A tryptophan among methionines and other nonpolar residues marks the mostly helical site on the target, a DUF2267 domain-containing protein from Alphaproteobacteria. The binder is an 84-residue minibinder. All structures and binding outcomes here are computed predictions, and none comes from an experiment.

Target sequence: MPMIERVARSLAEALGSDDWRSLAPAARAAVAAMREPTPEMLEAALPDLPDWGYLPDDWRAMIDHAVAEPVSRPCIAAEGRPKNRRGGKSRPVFRHATGL

Starting binder: NSKSKSMIKIMEMFANEIEDKDEREALLKALEIVKKDPSPDSLKNVEKIAADFIKKNGGSEENIAIGATIIAGAMLLIEYLESQ

A model of the two together, with the target as the first chain:
Amino acid sequence: MPMIERVARSLAEALGSDDWRSLAPAARAAVAAMREPTPEMLEAALPDLPDWGYLPDDWRAMIDHAVAEPVSRPCIAAEGRPKNRRGGKSRPVFRHATGL
Amino acid sequence: NSKSKSMIKIMEMFANEIEDKDEREALLKALEIVKKDPSPDSLKNVEKIAADFIKKNGGSEENIAIGATIIAGAMLLIEYLESQ
């Protein structure tokens, strides 16, 4: 499960929401905050993080991968798809039959 | 290791932004346990305490942002520890 989805689902449970997808932007912002703390936080942590050397490039790359990974969106590859509920045979072309 | 120490300090900085003393101390105490035993189990406890904080204080966007960031930090560290 993508990191952003895991965070968003945890937020939804804590807030009593059944719509975790609506919290995905907040989850991305929270993960991004662990990559780039505010200048005020950096100043308060400077004795222990004097040059950001404690967050090396491979940590940043892992965070960047987590933030960029799409959540489980059944319809993101197919625009606005009606998906499992469609018992019909209408396949209004989504653009090209297979171009995507 | 230094990645875990840096992330835990950042999580402590977010926890110290909490105004309610009891909620702040609960998270800080959980983070002290992580320092002594950096493991998925201790980090899941931080995640749970942060989620409980959001459940009690989620009427404030600042508190939601603080708790969400601590949850994300705990999950990132779990992912890191499990990849070692």

Each step makes one substitution in the binder and is compared with the baseline, the best design up to that point.

## Step 1: Leu76Phe

Leu76, on binder helix 4, rests against target Met3, Met34, Trp59 and Ile63. After Leu76Phe, the binder is predicted to lose affinity. No reliable pose emerges, perhaps because the ring is too bulky for this space, and leucine stays.

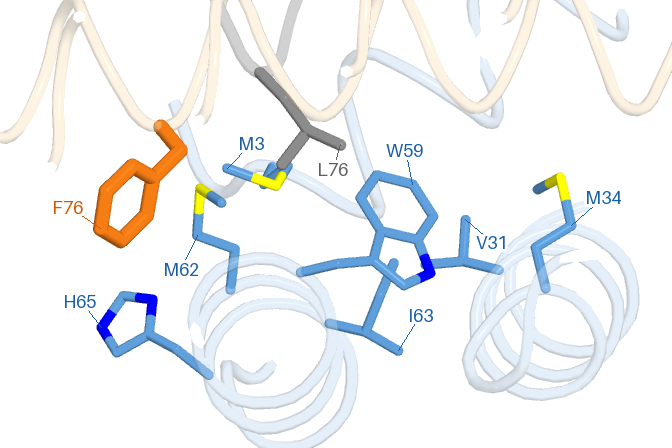
Leu76Phe, with the old side chain in gray, the new one in orange, and target residues including Met3, Met34, Trp59 and Ile63 in blue. Each close-up shows one of several predicted models, with close polar atoms joined by dashes; only those that persist from model to model count as bonds in the text.

## Step 2: Met7Ser

Met7, on binder helix 1, contacts target Met34 and Trp59. When Met7Ser is modeled, the complex is destabilized. The binder's placement is uncertain, but a small polar serine probably leaves these nonpolar residues uncovered. Methionine stays.

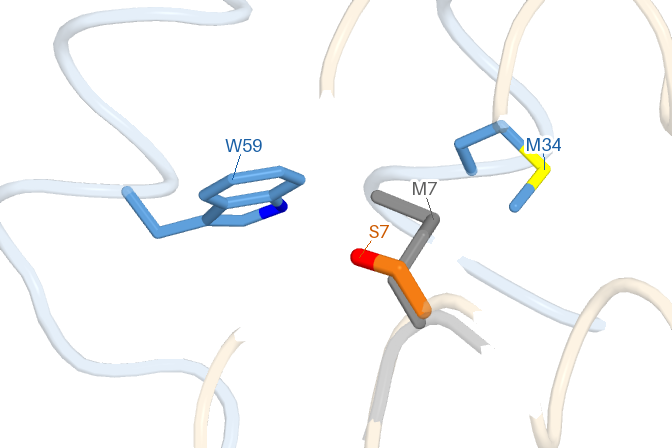
Met7Ser, with the variant laid onto the earlier pose beside target Met34 and Trp59.

## Step 3: Thr69Ile

Binder Thr69, on helix 4, touches target Met34. Should Thr69Ile be adopted, the target is expected to be held more weakly. There is no dependable pose to explain why, though the lost hydroxyl may matter. Threonine stays.

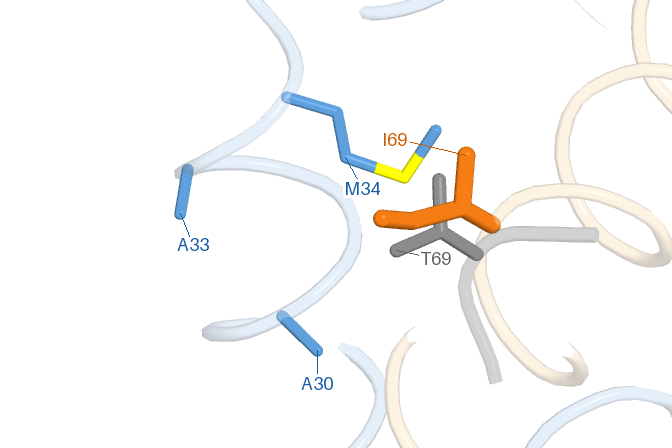
Thr69Ile beside target Ala30, Ala33 and Met34.

## Step 4: Ile10Trp

Binder Ile10, on helix 1, meets target Met34, Pro37, Trp52 and Leu55. In silico, Ile10Trp should lower affinity. The binder cannot be placed with confidence, and the large, rigid indole may be hard to accommodate. The baseline is unchanged.

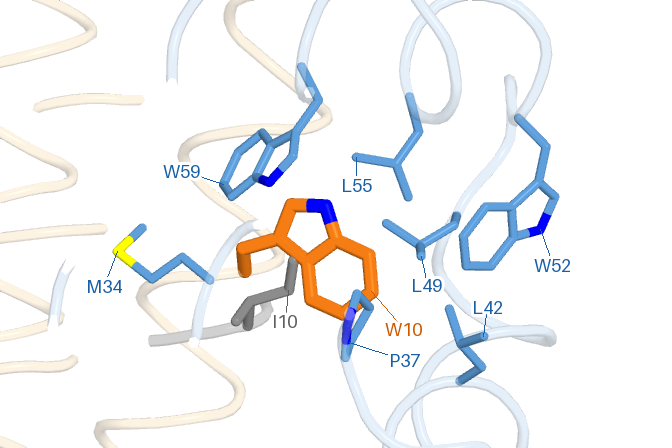
Ile10Trp among target residues including Met34, Pro37, Trp52 and Leu55.

## Step 5: Ala72Lys

Binder Ala72, on helix 4, lies against target Ala30 and Val31. After Ala72Lys, predicted affinity falls. No clear binding arrangement results, plausibly because a long, charged side chain does not fit this close nonpolar contact. Alanine stays.

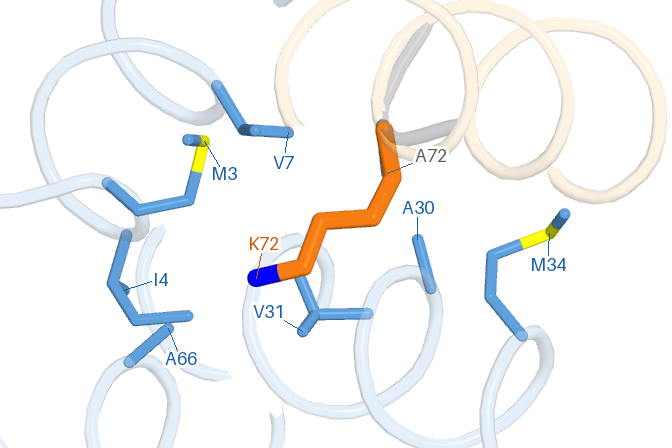
Ala72Lys, with the variant laid onto the earlier pose near target Val7, Ala30, Val31 and Met34.

## Step 6: Ile10Met

Binder Ile10 still contacts target Met34, Pro37, Trp52 and Leu55. When Ile10Met is modeled, the complex is stabilized, and this variant becomes the baseline. The pose shifts, and Met10 meets target Met34, Met41 and Trp59. Binder Lys3 leaves target Pro56 and touches Asp58 without its former salt bridge, while binder Ala72 leaves target Ala30. A flexible, unbranched side chain may follow this surface better than isoleucine or tryptophan.

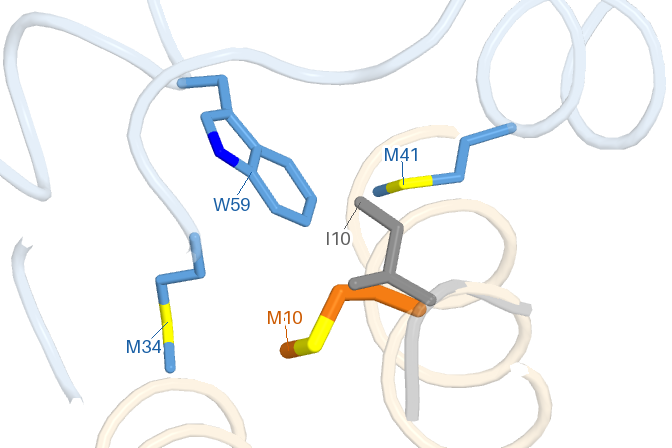
Ile10Met, with the old binder laid onto the new pose beside target Met34, Met41 and Trp59.

## Step 7: Glu79Met

Binder Glu79, on helix 4, touches target Met3. With Glu79Met, the predicted hold on the target is weaker, and the pose is uncertain. Lost attraction to target Arg6 is a possible cause, although the starting design's salt bridge to it is not evident in this baseline. Glutamate stays.

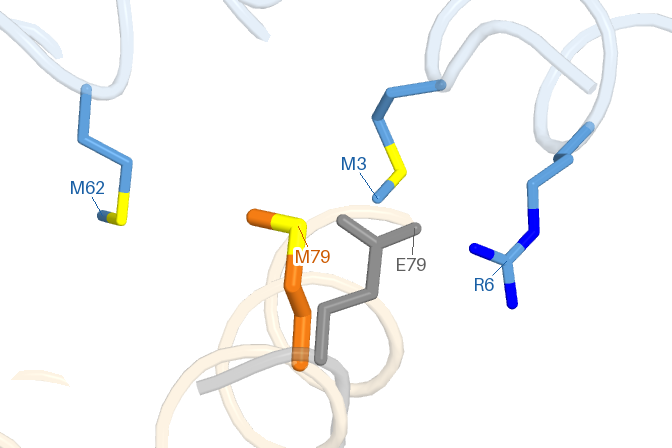
Glu79Met near target Met3, Arg6 and Met62.

## Step 8: Lys3Phe

Binder Lys3, early in helix 1, leans on target Asp58. In silico, Lys3Phe should raise affinity greatly, and it is carried forward. Phe3 settles against target Trp59 and Met62, and binder Met13 gains contact with target Thr38. The aromatic ring likely covers this nonpolar patch in a way charged lysine cannot.

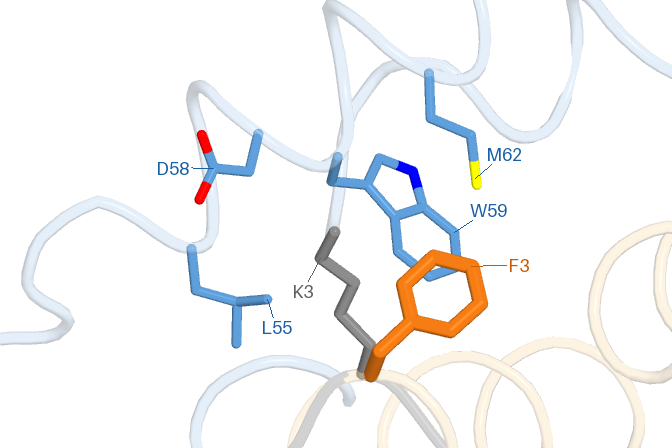
Lys3Phe beside target Leu55, Asp58, Trp59 and Met62.

## Step 9: Thr69Ile

In the current baseline, binder Thr69 hydrogen-bonds to the backbone of target Ala30. After Thr69Ile, the binder shows a computed loss in affinity, so threonine remains. Ile69 touches target Ala30 and Ala33, while binder Met7 and Leu76 lose target Met34. Isoleucine cannot supply the hydrogen bond, which probably contributes to the loss.

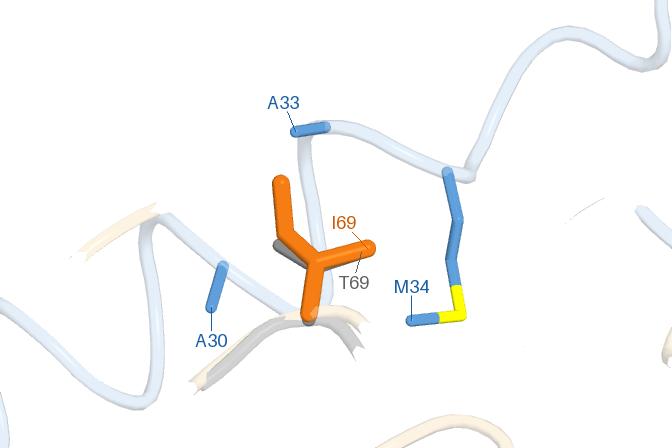
Thr69Ile with target Ala30, Ala33 and Met34.

## Step 10: Phe3Ser

Binder Phe3 covers target Trp59 and Met62. When Phe3Ser is modeled, the complex is strongly destabilized. Ser3 only grazes target Leu55 and Trp59, and binder Leu76 loses target Met34. This suggests that the gain in step 8 comes from adding the ring more than from removing lysine. Phenylalanine stays.

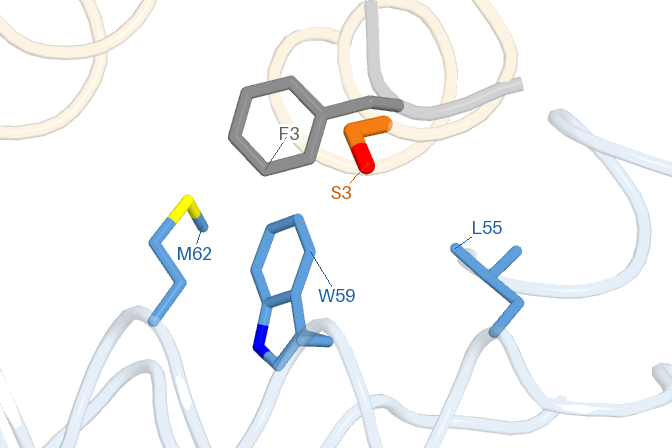
Phe3Ser beside target Leu55, Trp59 and Met62.

## Step 11: Ile64Asp

Binder Ile64, on helix 4, contacts target Leu15. Should Ile64Asp be adopted, the target is predicted to be held far more weakly. Asp64 scarcely reaches target Leu11 and Leu15. The binder also loses its Thr69 hydrogen bond and the contacts of Met13 with target Thr38 and Leu76 with target Met34. A charge beside two leucines is probably costly, and isoleucine stays.

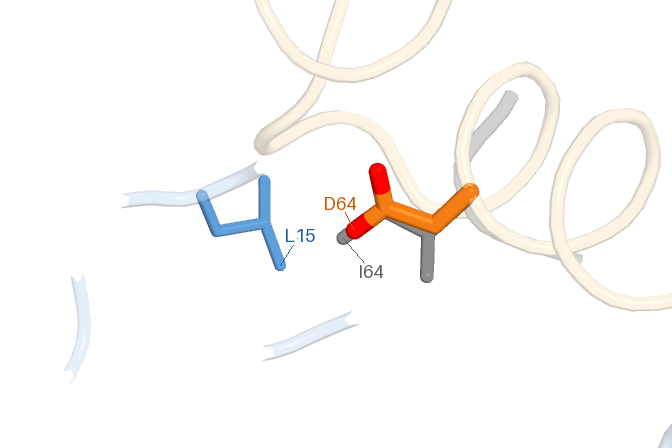
Ile64Asp next to target Leu15.

## Step 12: Ser6Met

Binder Ser6, on helix 1, hydrogen-bonds to the backbone of target Met41 and touches Trp59. In silico, Ser6Met should raise affinity, and it joins the baseline. Met6 reaches target Pro37, Met41, Leu42, Ala45, Leu55 and Trp59. Binder Ser2 trades contact with target Leu46 for a hydrogen bond to the Ala45 backbone, and binder Lys5 gains target Ala44. Filling this nonpolar pocket apparently outweighs the lost Ser6 hydrogen bond.

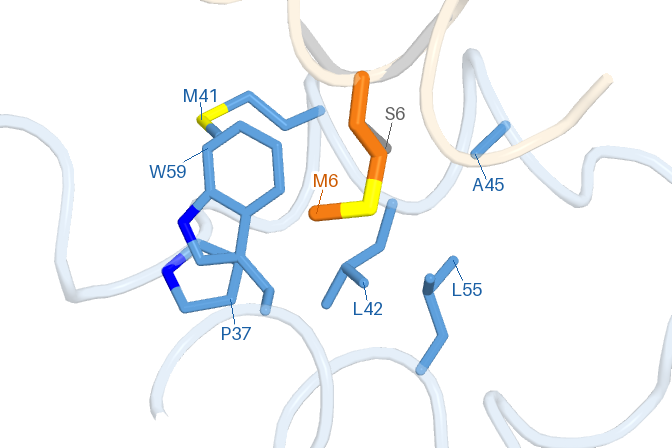
Ser6Met among target Pro37, Met41, Leu42, Ala45, Leu55 and Trp59.

## Step 13: Ile64Val

Binder Ile64 still rests on target Leu15. After Ile64Val, predicted affinity is about level with the baseline, which is retained. Val64 makes only faint contact with target Leu11 and Leu15. Aspartate's contact is similarly faint, so its penalty more likely reflects charge than size.

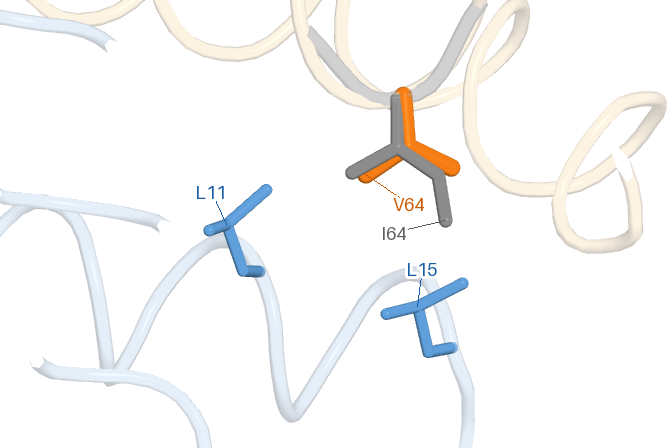
Ile64Val near target Leu11 and Leu15.

## Step 14: Ser2Asp

Binder Ser2, at the start of helix 1, touches target Ala45 and hydrogen-bonds to its backbone. When Ser2Asp is modeled, the stability of the complex is essentially unaffected. Asp2 contacts target Leu46 instead, suggesting that the hydrogen bond is minor or replaceable. Serine stays.

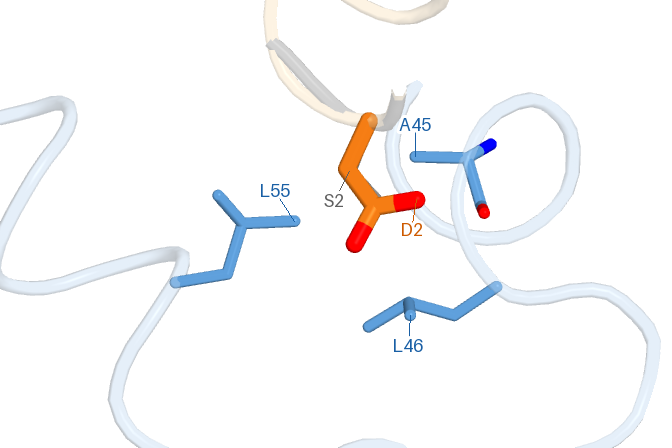
Ser2Asp near target Ala45, Leu46 and Leu55.

## Step 15: Lys5Met

Binder Lys5, on helix 1, lies along target Ala44 and Ala45. With Lys5Met, the target is expected to be held about equally tightly, and lysine stays. Met5 merely brushes both alanines, while binder Glu79 gains contact with target Met3 and a salt bridge to Arg6. These changes may be small or may cancel.

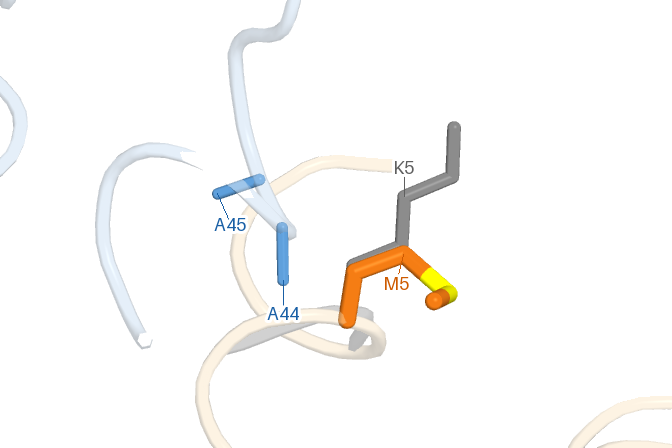
Lys5Met beside target Ala44 and Ala45.

## Step 16: Met6Lys

Binder Met6 occupies the pocket lined by target Pro37, Met41, Leu42, Ala45, Leu55 and Trp59. In silico, Met6Lys should lower affinity, so methionine remains. In a shifted pose, Lys6 forms a salt bridge with target Asp51, hydrogen-bonds to the Asp51 and Tyr54 backbones, and touches Trp52 and Leu55. Binder Phe3 loses target Met62 and gains Leu55 and Pro56, amid other rearrangements along helix 1. The new polar contacts seemingly do not repay leaving the pocket.

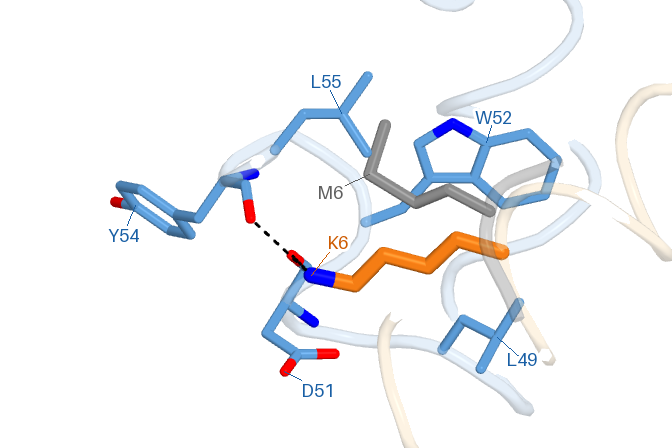
Met6Lys, with the old binder laid onto the new pose near target Asp51, Trp52, Tyr54 and Leu55.

## Step 17: Lys5Val

Binder Lys5 again starts against target Ala44 and Ala45. After Lys5Val, computed affinity roughly matches the baseline, which stands. Val5 keeps both contacts, while binder Met7 and Leu76 lose target Met34 at no evident cost. Position 5 appears tolerant, since lysine, methionine and valine fare alike.

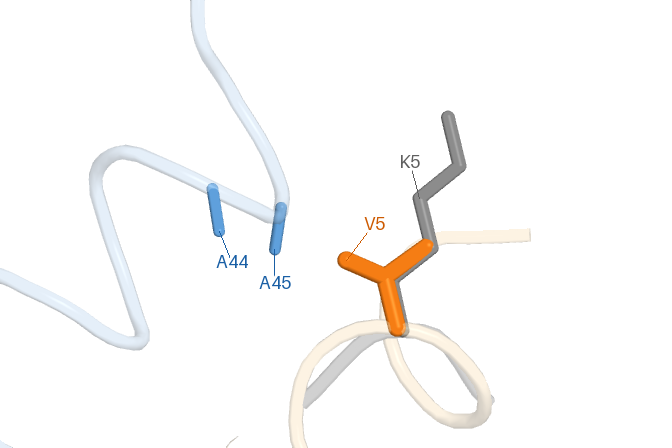
Lys5Val beside target Ala44 and Ala45.

## Final design and target preferences

The best design is Lys3Phe + Ser6Met + Ile10Met. It is predicted to bind far better than the starting binder, with a confidently modeled interface.

Final binder: NSFSKMMIKMMEMFANEIEDKDEREALLKALEIVKKDPSPDSLKNVEKIAADFIKKNGGSEENIAIGATIIAGAMLLIEYLESQ

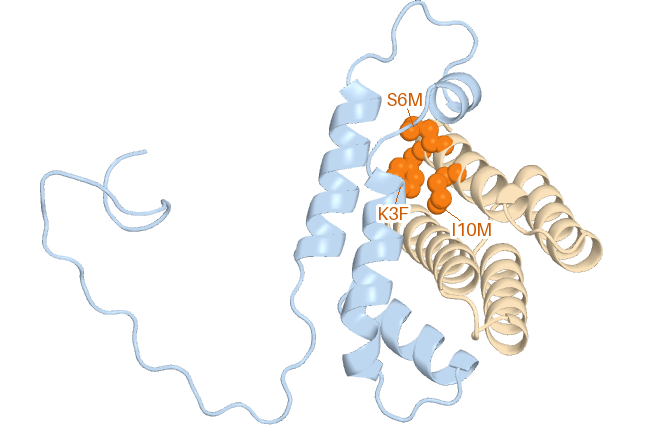
The whole final complex, with the target in pale blue, the binder in pale orange and the Lys3Phe + Ser6Met + Ile10Met side chains as orange spheres.

The predictions favor a nonpolar face on binder helix 1 that covers target Met34, Met41, Trp59 and Met62. Phenylalanine at binder position 3 gives the largest gain, and flexible methionines suit positions 6, 7 and 10. Positions 2 and 5 tolerate the alternatives tried.

On binder helix 4, they favor isoleucine or valine at 64, a hydrogen-bonding threonine at 69, a small alanine at 72, leucine at 76 and glutamate at 79. Each of the last three preferences rests on a single alternative with an uncertain pose.

The predictions most strongly disfavor serine or lysine at binder position 3 and aspartate at 64. They also weigh against lysine at 6 or 72, serine at 6 or 7, and the bulkier rings tried at 10 and 76.